The target is a phosphoesterase from Bacillales, or possibly one domain of it. Its binding site is mostly helical and mixes exposed hydrophobic side chains with charged ones.

Target sequence: MKQLMNSVKKKAGEKERTAVLRLEMDYELATLFEAMGDNNENVKKRTKQKLEKIREELVRLKAL

Starting binder, a nanobody: QVQLVESGGGLVQAEGSLRLSCLVSGDFSPIYVLGWYRQAPGKQREFVARIQIWGTIKYADSVRGRFTISKDNSKKTLYLQMGSLQPEDTAVYYCRLVKWDDYWGQGTQVTVSS

Here is the predicted structure of the unmutated complex.
Amino acid sequence: MKQLMNSVKKKAGEKERTAVLRLEMDYELATLFEAMGDNNENVKKRTKQKLEKIREELVRLKAL
Amino acid sequence: QVQLVESGGGLVQAEGSLRLSCLVSGDFSPIYVLGWYRQAPGKQREFVARIQIWGTIKYADSVRGRFTISKDNSKKTLYLQMGSLQPEDTAVYYCRLVKWDDYWGQGTQVTVSS
Repeated sequence: MKQLMNSVKKKAGEKERTAVLRLEMDYELATLFEAMGDNNENVKKRTKQKLEKIREELVRLKAL
Repeated sequence: QVQLVESGGGLVQAEGSLRLSCLVSGDFSPIYVLGWYRQAPGKQREFVARIQIWGTIKYADSVRGRFTISKDNSKKTLYLQMGSLQPEDTAVYYCRLVKWDDYWGQGTQVTVSS
């Protein structure tokens, strides 16, 4: 019983984390799209770095 | 290597409709952002619409309510349904894909006669 409850709790936490990461990715993709249109190299670089970290975590969560 | 091929352009009368397609080919996944731009003679290329990986959509103010962007992930195809077309919509329409790099199609001509 306790092992089942721990497994349920872990899946709920990962679902919440996945939802947050998807929202963050959505925001950063919009930012990158605009930065590429404006040719803003500083924003492009920072946004790509954030996106790579978000991508890595989504892959670990099997959500990408 | 990614290739974008637009189709569906042509000549249409004012108030008419057209549906543009953009086939995305090449070995990549996931598709992050797809969009449409257009360029009229003598003008700078302008944003029309975009759709993001989870479905978030944005339109330029000039096309909101008349154009609908959509995608079919299984066919790797981006669509632009254009309604209530006016002569001012006359342009070459370009498909754009954004990942780490910026990819553009060759363009498809849309001409709206009065």

Numbering is sequential along each chain and follows no antibody scheme. Of the binder's three binding loops, CDR1 starts out against target Met25, Leu29 and Phe33, CDR2 makes polar contacts with Asp26 and Glu34, and CDR3 reaches from Leu32 and Met36 to Lys48 and Glu52. Every structure here, and every gain, loss or lack of change, is computed rather than measured.

## Trial 1

Q: In CDR2, what follows from changing glutamine 52 to asparagine and threonine 56 to isoleucine?

A: Predicted affinity falls sharply from the starting design. Binder Gln52 and Thr56 both hydrogen bond to target Asp26, but the variant cannot be placed reliably. Asparagine's shorter reach and isoleucine's lack of a hydroxyl may both undermine those bonds.

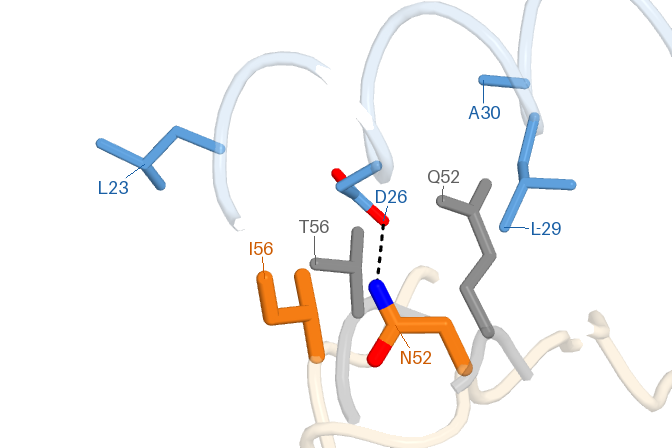
Glutamine 52 to asparagine and threonine 56 to isoleucine near target Asp26, with old side chains gray, new ones orange and target residues blue. These views use one predicted model apiece and draw its polar contacts as dashes; the description keeps to bonds found in a majority of the models.

## Trial 2

Q: How does the starting design respond to tyrosine 32 to histidine in CDR1 with lysine 99 to serine in CDR3?

A: Predicted affinity rises, making this the best design so far. Binder Tyr32 lies against target Met25 and Leu29, whereas His32 only grazes Leu29. Neighbouring Ile31 now meets target Met25, Leu29 and Arg55, perhaps because the smaller ring leaves room. Position 99 stays peripheral, and neither substitution can be credited alone.

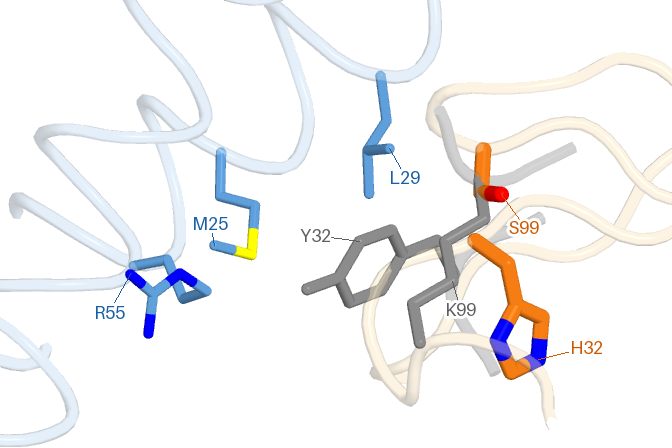
Tyrosine 32 to histidine and lysine 99 to serine, with target Met25, Leu29 and Arg55.

## Trial 3

Q: What does isoleucine 31 to leucine do in CDR1?

A: The variant is far inferior by the score to the best design so far. Leu31 keeps target Met25, Arg55 and Leu64 but loses Leu29. The two side chains are isomers, so shape probably matters: isoleucine branches at the beta carbon, next to the backbone, and leucine one carbon farther out.

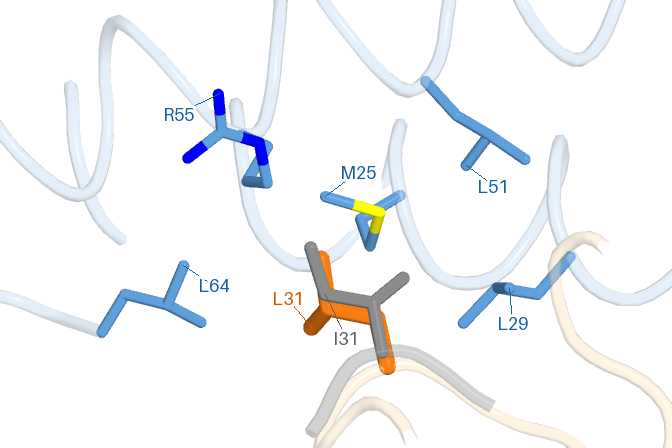
Isoleucine 31 to leucine among target Met25, Leu29, Arg55 and Leu64.

## Trial 4

Q: In CDR3, what comes of serine 99 to arginine with tryptophan 100 to phenylalanine?

A: The design is predicted to bind much more weakly. Like tryptophan, Phe100 makes a backbone hydrogen bond to target Lys48 and rests against Lys48, Leu51 and Glu52. Position 99 still only brushes the target, so the contacts leave the loss unexplained.

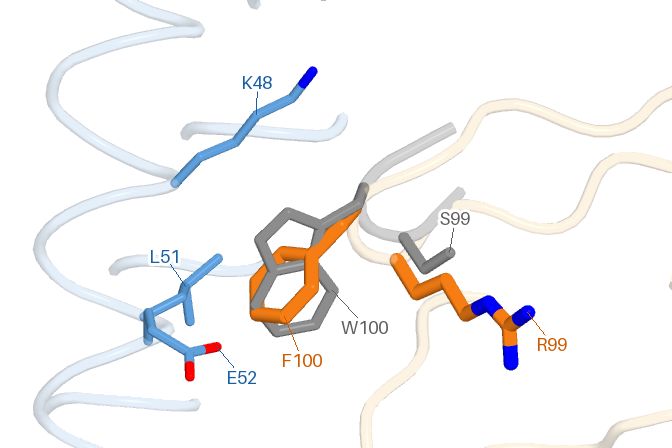
Serine 99 to arginine and tryptophan 100 to phenylalanine, with target Lys48, Leu51 and Glu52.

## Trial 5

Q: How does serine 99 to arginine fare alone?

A: It greatly underperforms the best design so far in silico, even with binder Trp100 intact. Both serine and arginine just skim target Leu32 and Met36, so the contacts offer no cause. A long, positively charged side chain may suit this loop poorly.

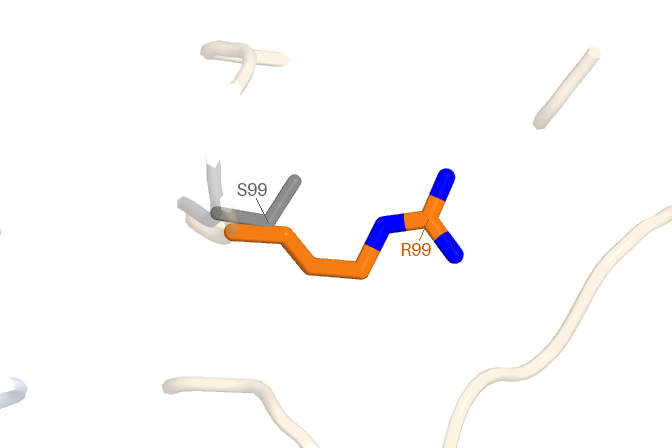
Serine 99 to arginine, with no target residue near enough to draw.

## Trial 6

Q: Back in CDR1, what is the effect of isoleucine 31 to proline?

A: Predicted affinity falls. Pro31 retains target Met25, Leu29 and Arg55 but not Leu64, and binder Gln52 loses a hydrogen bond to target Asp26. Proline's ring constrains the backbone, which may alter how the binder sits.

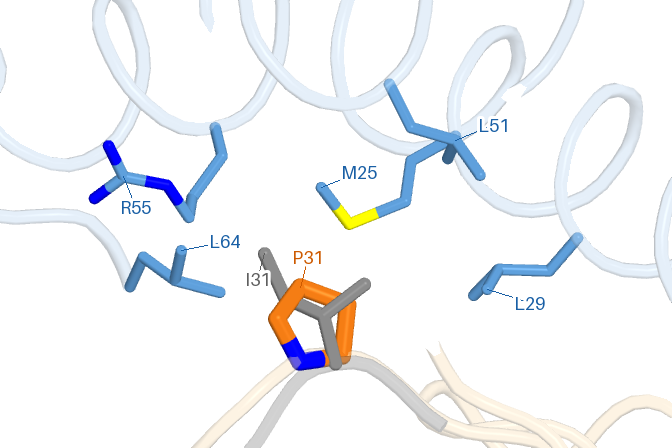
Isoleucine 31 to proline beside target Met25, Leu29, Arg55 and Leu64.

## Trial 7

Q: What happens with isoleucine 31 to tyrosine?

A: The substitution is predicted to destabilize the complex. Tyr31 hydrogen bonds to target Arg22 and keeps Met25 and Leu64, but leaves Leu29 and Arg55. The pose shifts: binder Tyr37 gains a hydrogen bond to the backbone of target Phe33, while binder Thr56 loses its bond to Asp26. The ring seems too bulky for the original arrangement.

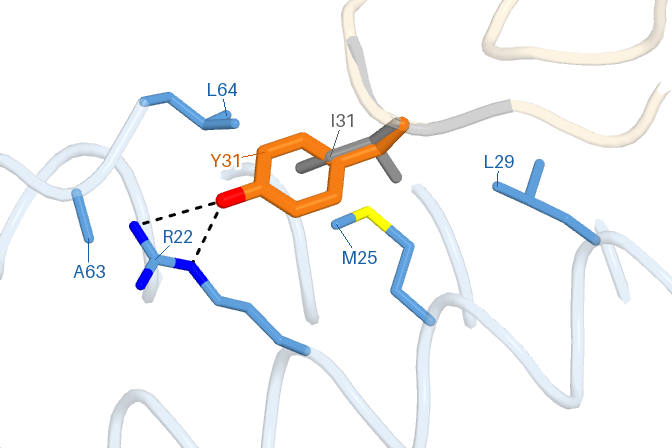
Isoleucine 31 to tyrosine near target Arg22, Met25 and Leu64, with the old binder laid onto the new pose.

## Trial 8

Q: What happens with isoleucine 31 to valine?

A: This variant is predicted to bind more tightly and becomes the best design so far. Val31 touches the same target residues, Met25, Leu29, Arg55 and Leu64, so no new contact explains the gain. Valine keeps the beta branch with one carbon fewer and may fit more easily.

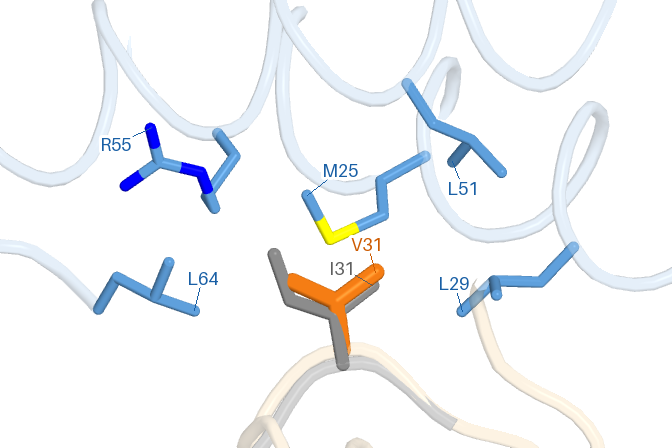
Isoleucine 31 to valine among target Met25, Leu29, Arg55 and Leu64.

## Trial 9

Q: How do valine 98 to phenylalanine and serine 99 to isoleucine fare together in CDR3?

A: Predicted affinity falls steeply. Phe98 keeps target Phe33 and Met36 but loses Leu32, while Ile99 reaches Leu29. Elsewhere, binder Tyr37 parts from target Phe33, and binder Arg50 loses its salt bridge to Glu34. The combined bulk may unsettle the surrounding interface.

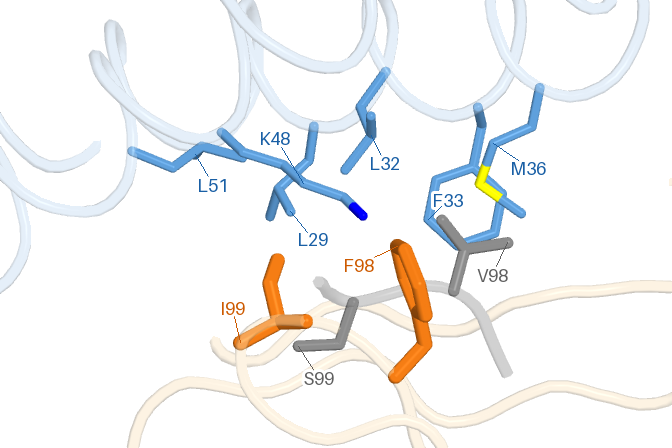
Valine 98 to phenylalanine and serine 99 to isoleucine, with target Leu29, Leu32, Phe33 and Met36.

## Trial 10

Q: In CDR2, what does glutamine 52 to aspartate do?

A: It is predicted to destabilize the complex severely. Gln52 hydrogen bonds to both the backbone and side chain of target Asp26, whereas Asp52 sets one negative charge beside another. Repulsion is the likely cause. The binder also loses the Thr56 hydrogen bond, the Arg50 salt bridge and the contact between Phe47 and target Phe33.

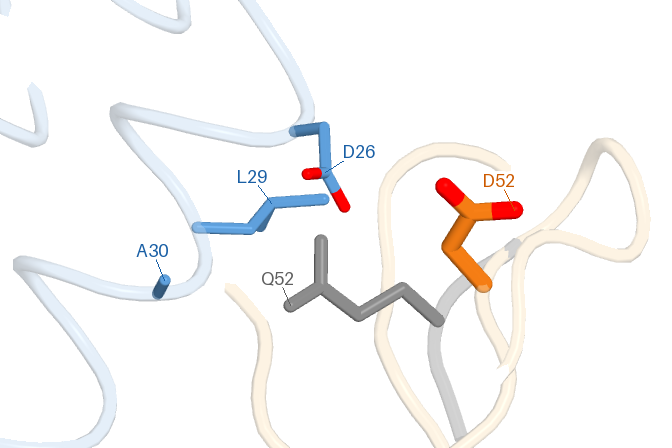
Glutamine 52 to aspartate near target Asp26, Leu29 and Ala30.

## Trial 11

Q: What results from proline 30 to serine with histidine 32 to tryptophan in CDR1?

A: The pair is far inferior by the score. Ser30 grazes target Arg55, where proline has no steady partner, and Trp32 covers Met25, Leu29 and Leu51, much more than histidine does. These added contacts do not explain the drop, though crowding or a looser loop might.

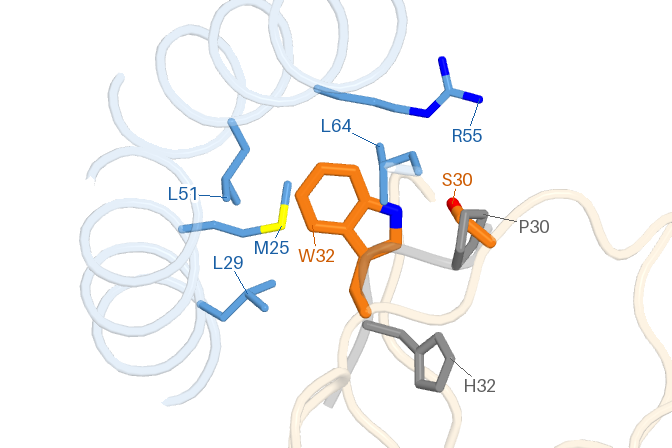
Proline 30 to serine and histidine 32 to tryptophan, with target Met25, Leu29, Leu51 and Arg55.

## Trial 12

Q: What is the effect of tryptophan 54 to proline in CDR2?

A: Much weaker binding is predicted. Pro54 still meets target Arg22 and Met25 but no longer reaches Leu58, and binder Trp100 loses target Leu51. Proline probably cannot replace the broad aromatic surface, and it may also distort the loop.

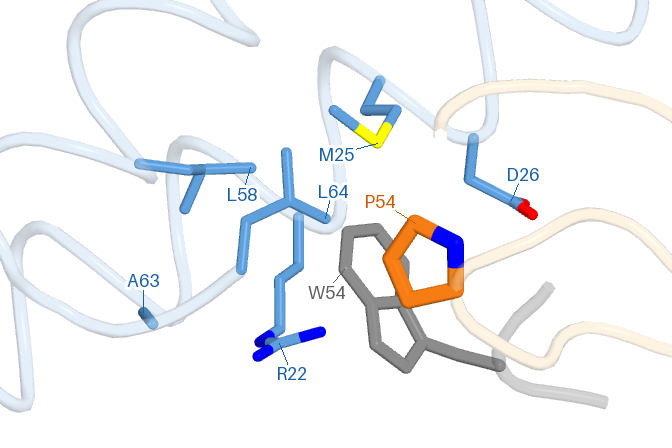
Tryptophan 54 to proline near target Arg22, Met25 and Leu58.

## Trial 13

Q: How does proline 30 to tyrosine fare in CDR1?

A: It underperforms in silico. Tyr30 gains a contact with target Leu64, and binder Gln52 settles against Asp26, neither of which accounts for the decline. Proline's rigidity may help shape CDR1, which would also fit trial 11.

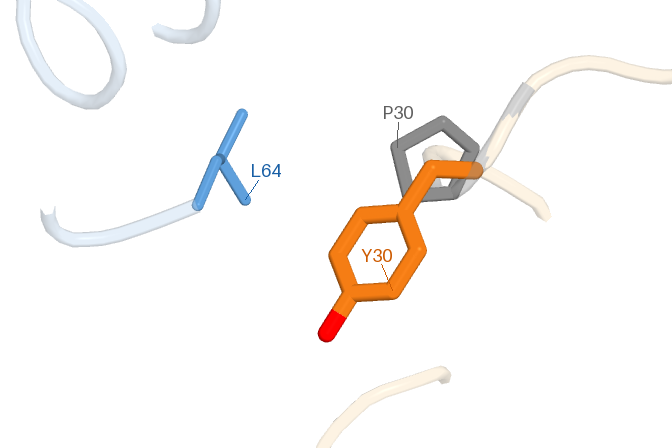
Proline 30 to tyrosine beside target Leu64.

## Trial 14

Q: In CDR3, what follows from serine 99 to leucine with aspartate 102 to serine?

A: Predicted affinity falls by a wide margin. Leu99 remains at the fringe, Ser102 keeps only a trace of aspartate's contact with target Met36, and binder Arg96 leaves target Phe33. Either substitution could be responsible, although every enlargement of Ser99 tried so far accompanies a large drop.

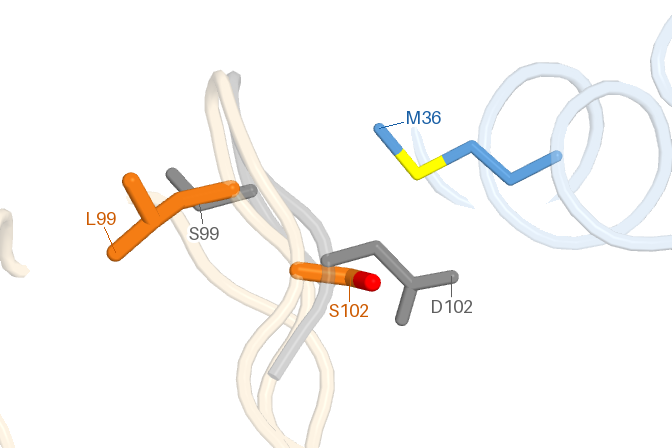
Serine 99 to leucine and aspartate 102 to serine near target Met36.

## Trial 15

Q: At the base of CDR3, what does arginine 96 to asparagine do?

A: The variant is superior by the score and becomes the best design so far. Arg96 lies against target Phe33, which Asn96 hardly reaches. Binder Gln52 gains target Ala30, while binder Val31 loses Leu29. The contacts give no clear reason, but shedding a long, charged side chain beside a hydrophobic patch may help.

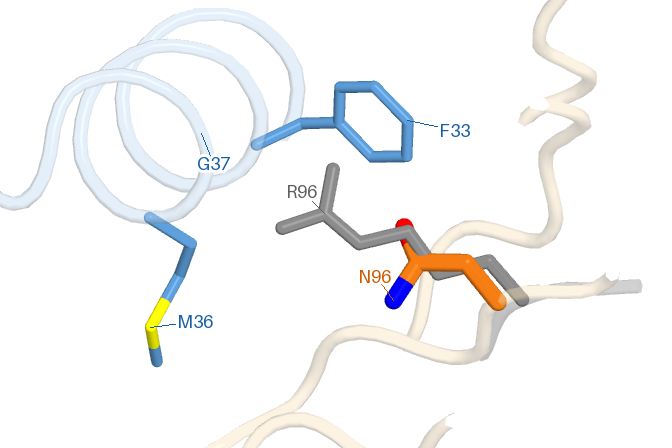
Arginine 96 to asparagine near target Phe33, Met36 and Gly37.

## Trial 16

Q: In CDR2, what does arginine 50 to isoleucine do?

A: The design is predicted to bind far more weakly. Ile50 preserves the packing against target Ala30 and Phe33 but cannot form arginine's salt bridge with Glu34, and binder Gln52 loses a hydrogen bond to target Asp26. New packing elsewhere apparently fails to offset these polar losses.

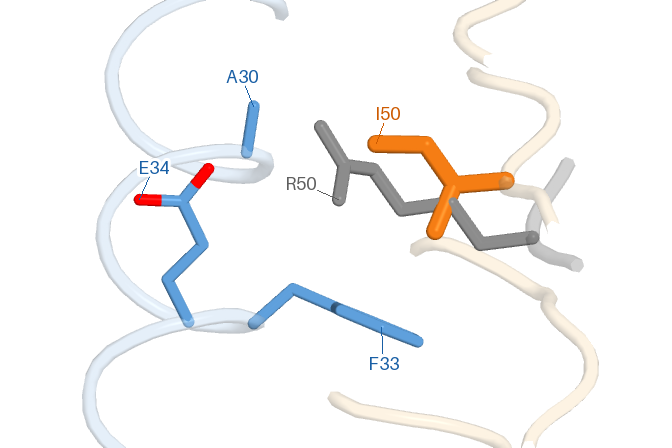
Arginine 50 to isoleucine beside target Ala30, Phe33 and Glu34.

## What the predictions favor

The best design overall comes from trial 15 and is far superior to the start by the score. It carries isoleucine 31 to valine, tyrosine 32 to histidine, arginine 96 to asparagine and lysine 99 to serine.

Final sequence: QVQLVESGGGLVQAEGSLRLSCLVSGDFSPVHVLGWYRQAPGKQREFVARIQIWGTIKYADSVRGRFTISKDNSKKTLYLQMGSLQPEDTAVYYCNLVSWDDYWGQGTQVTVSS

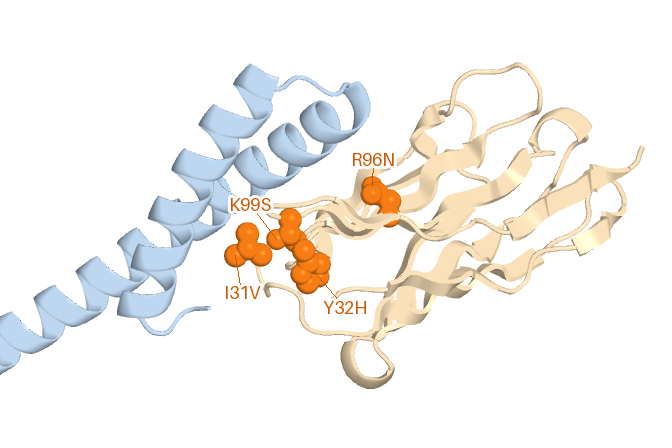
The final complex, with the target pale blue, the binder pale orange and side chains that differ from the start as orange spheres.

The predictions favor a binder that covers the target's hydrophobic face and complements its acidic residues. Target Asp26 calls for neutral hydrogen bond donors, supplied by binder Gln52 and Thr56, and target Glu34 for positive charge, supplied by Arg50 and Lys58. Binder Val33, Tyr37, Phe47 and Val98 surround target Phe33, while Trp54 and Trp100 add broad aromatic surfaces. Of these binder positions, only 50, 52 and 54 are tested singly.

Around this core, the predictions prefer compact side chains: beta-branched valine at 31, asparagine at 96 and serine at 99, with proline retained at 30 and, less certainly, histidine at 32. They argue against negative charge beside target Asp26, giving up binder Arg50 or Trp54, and adding bulk at binder positions 30 to 32, 98 or 99, even when it creates new contacts.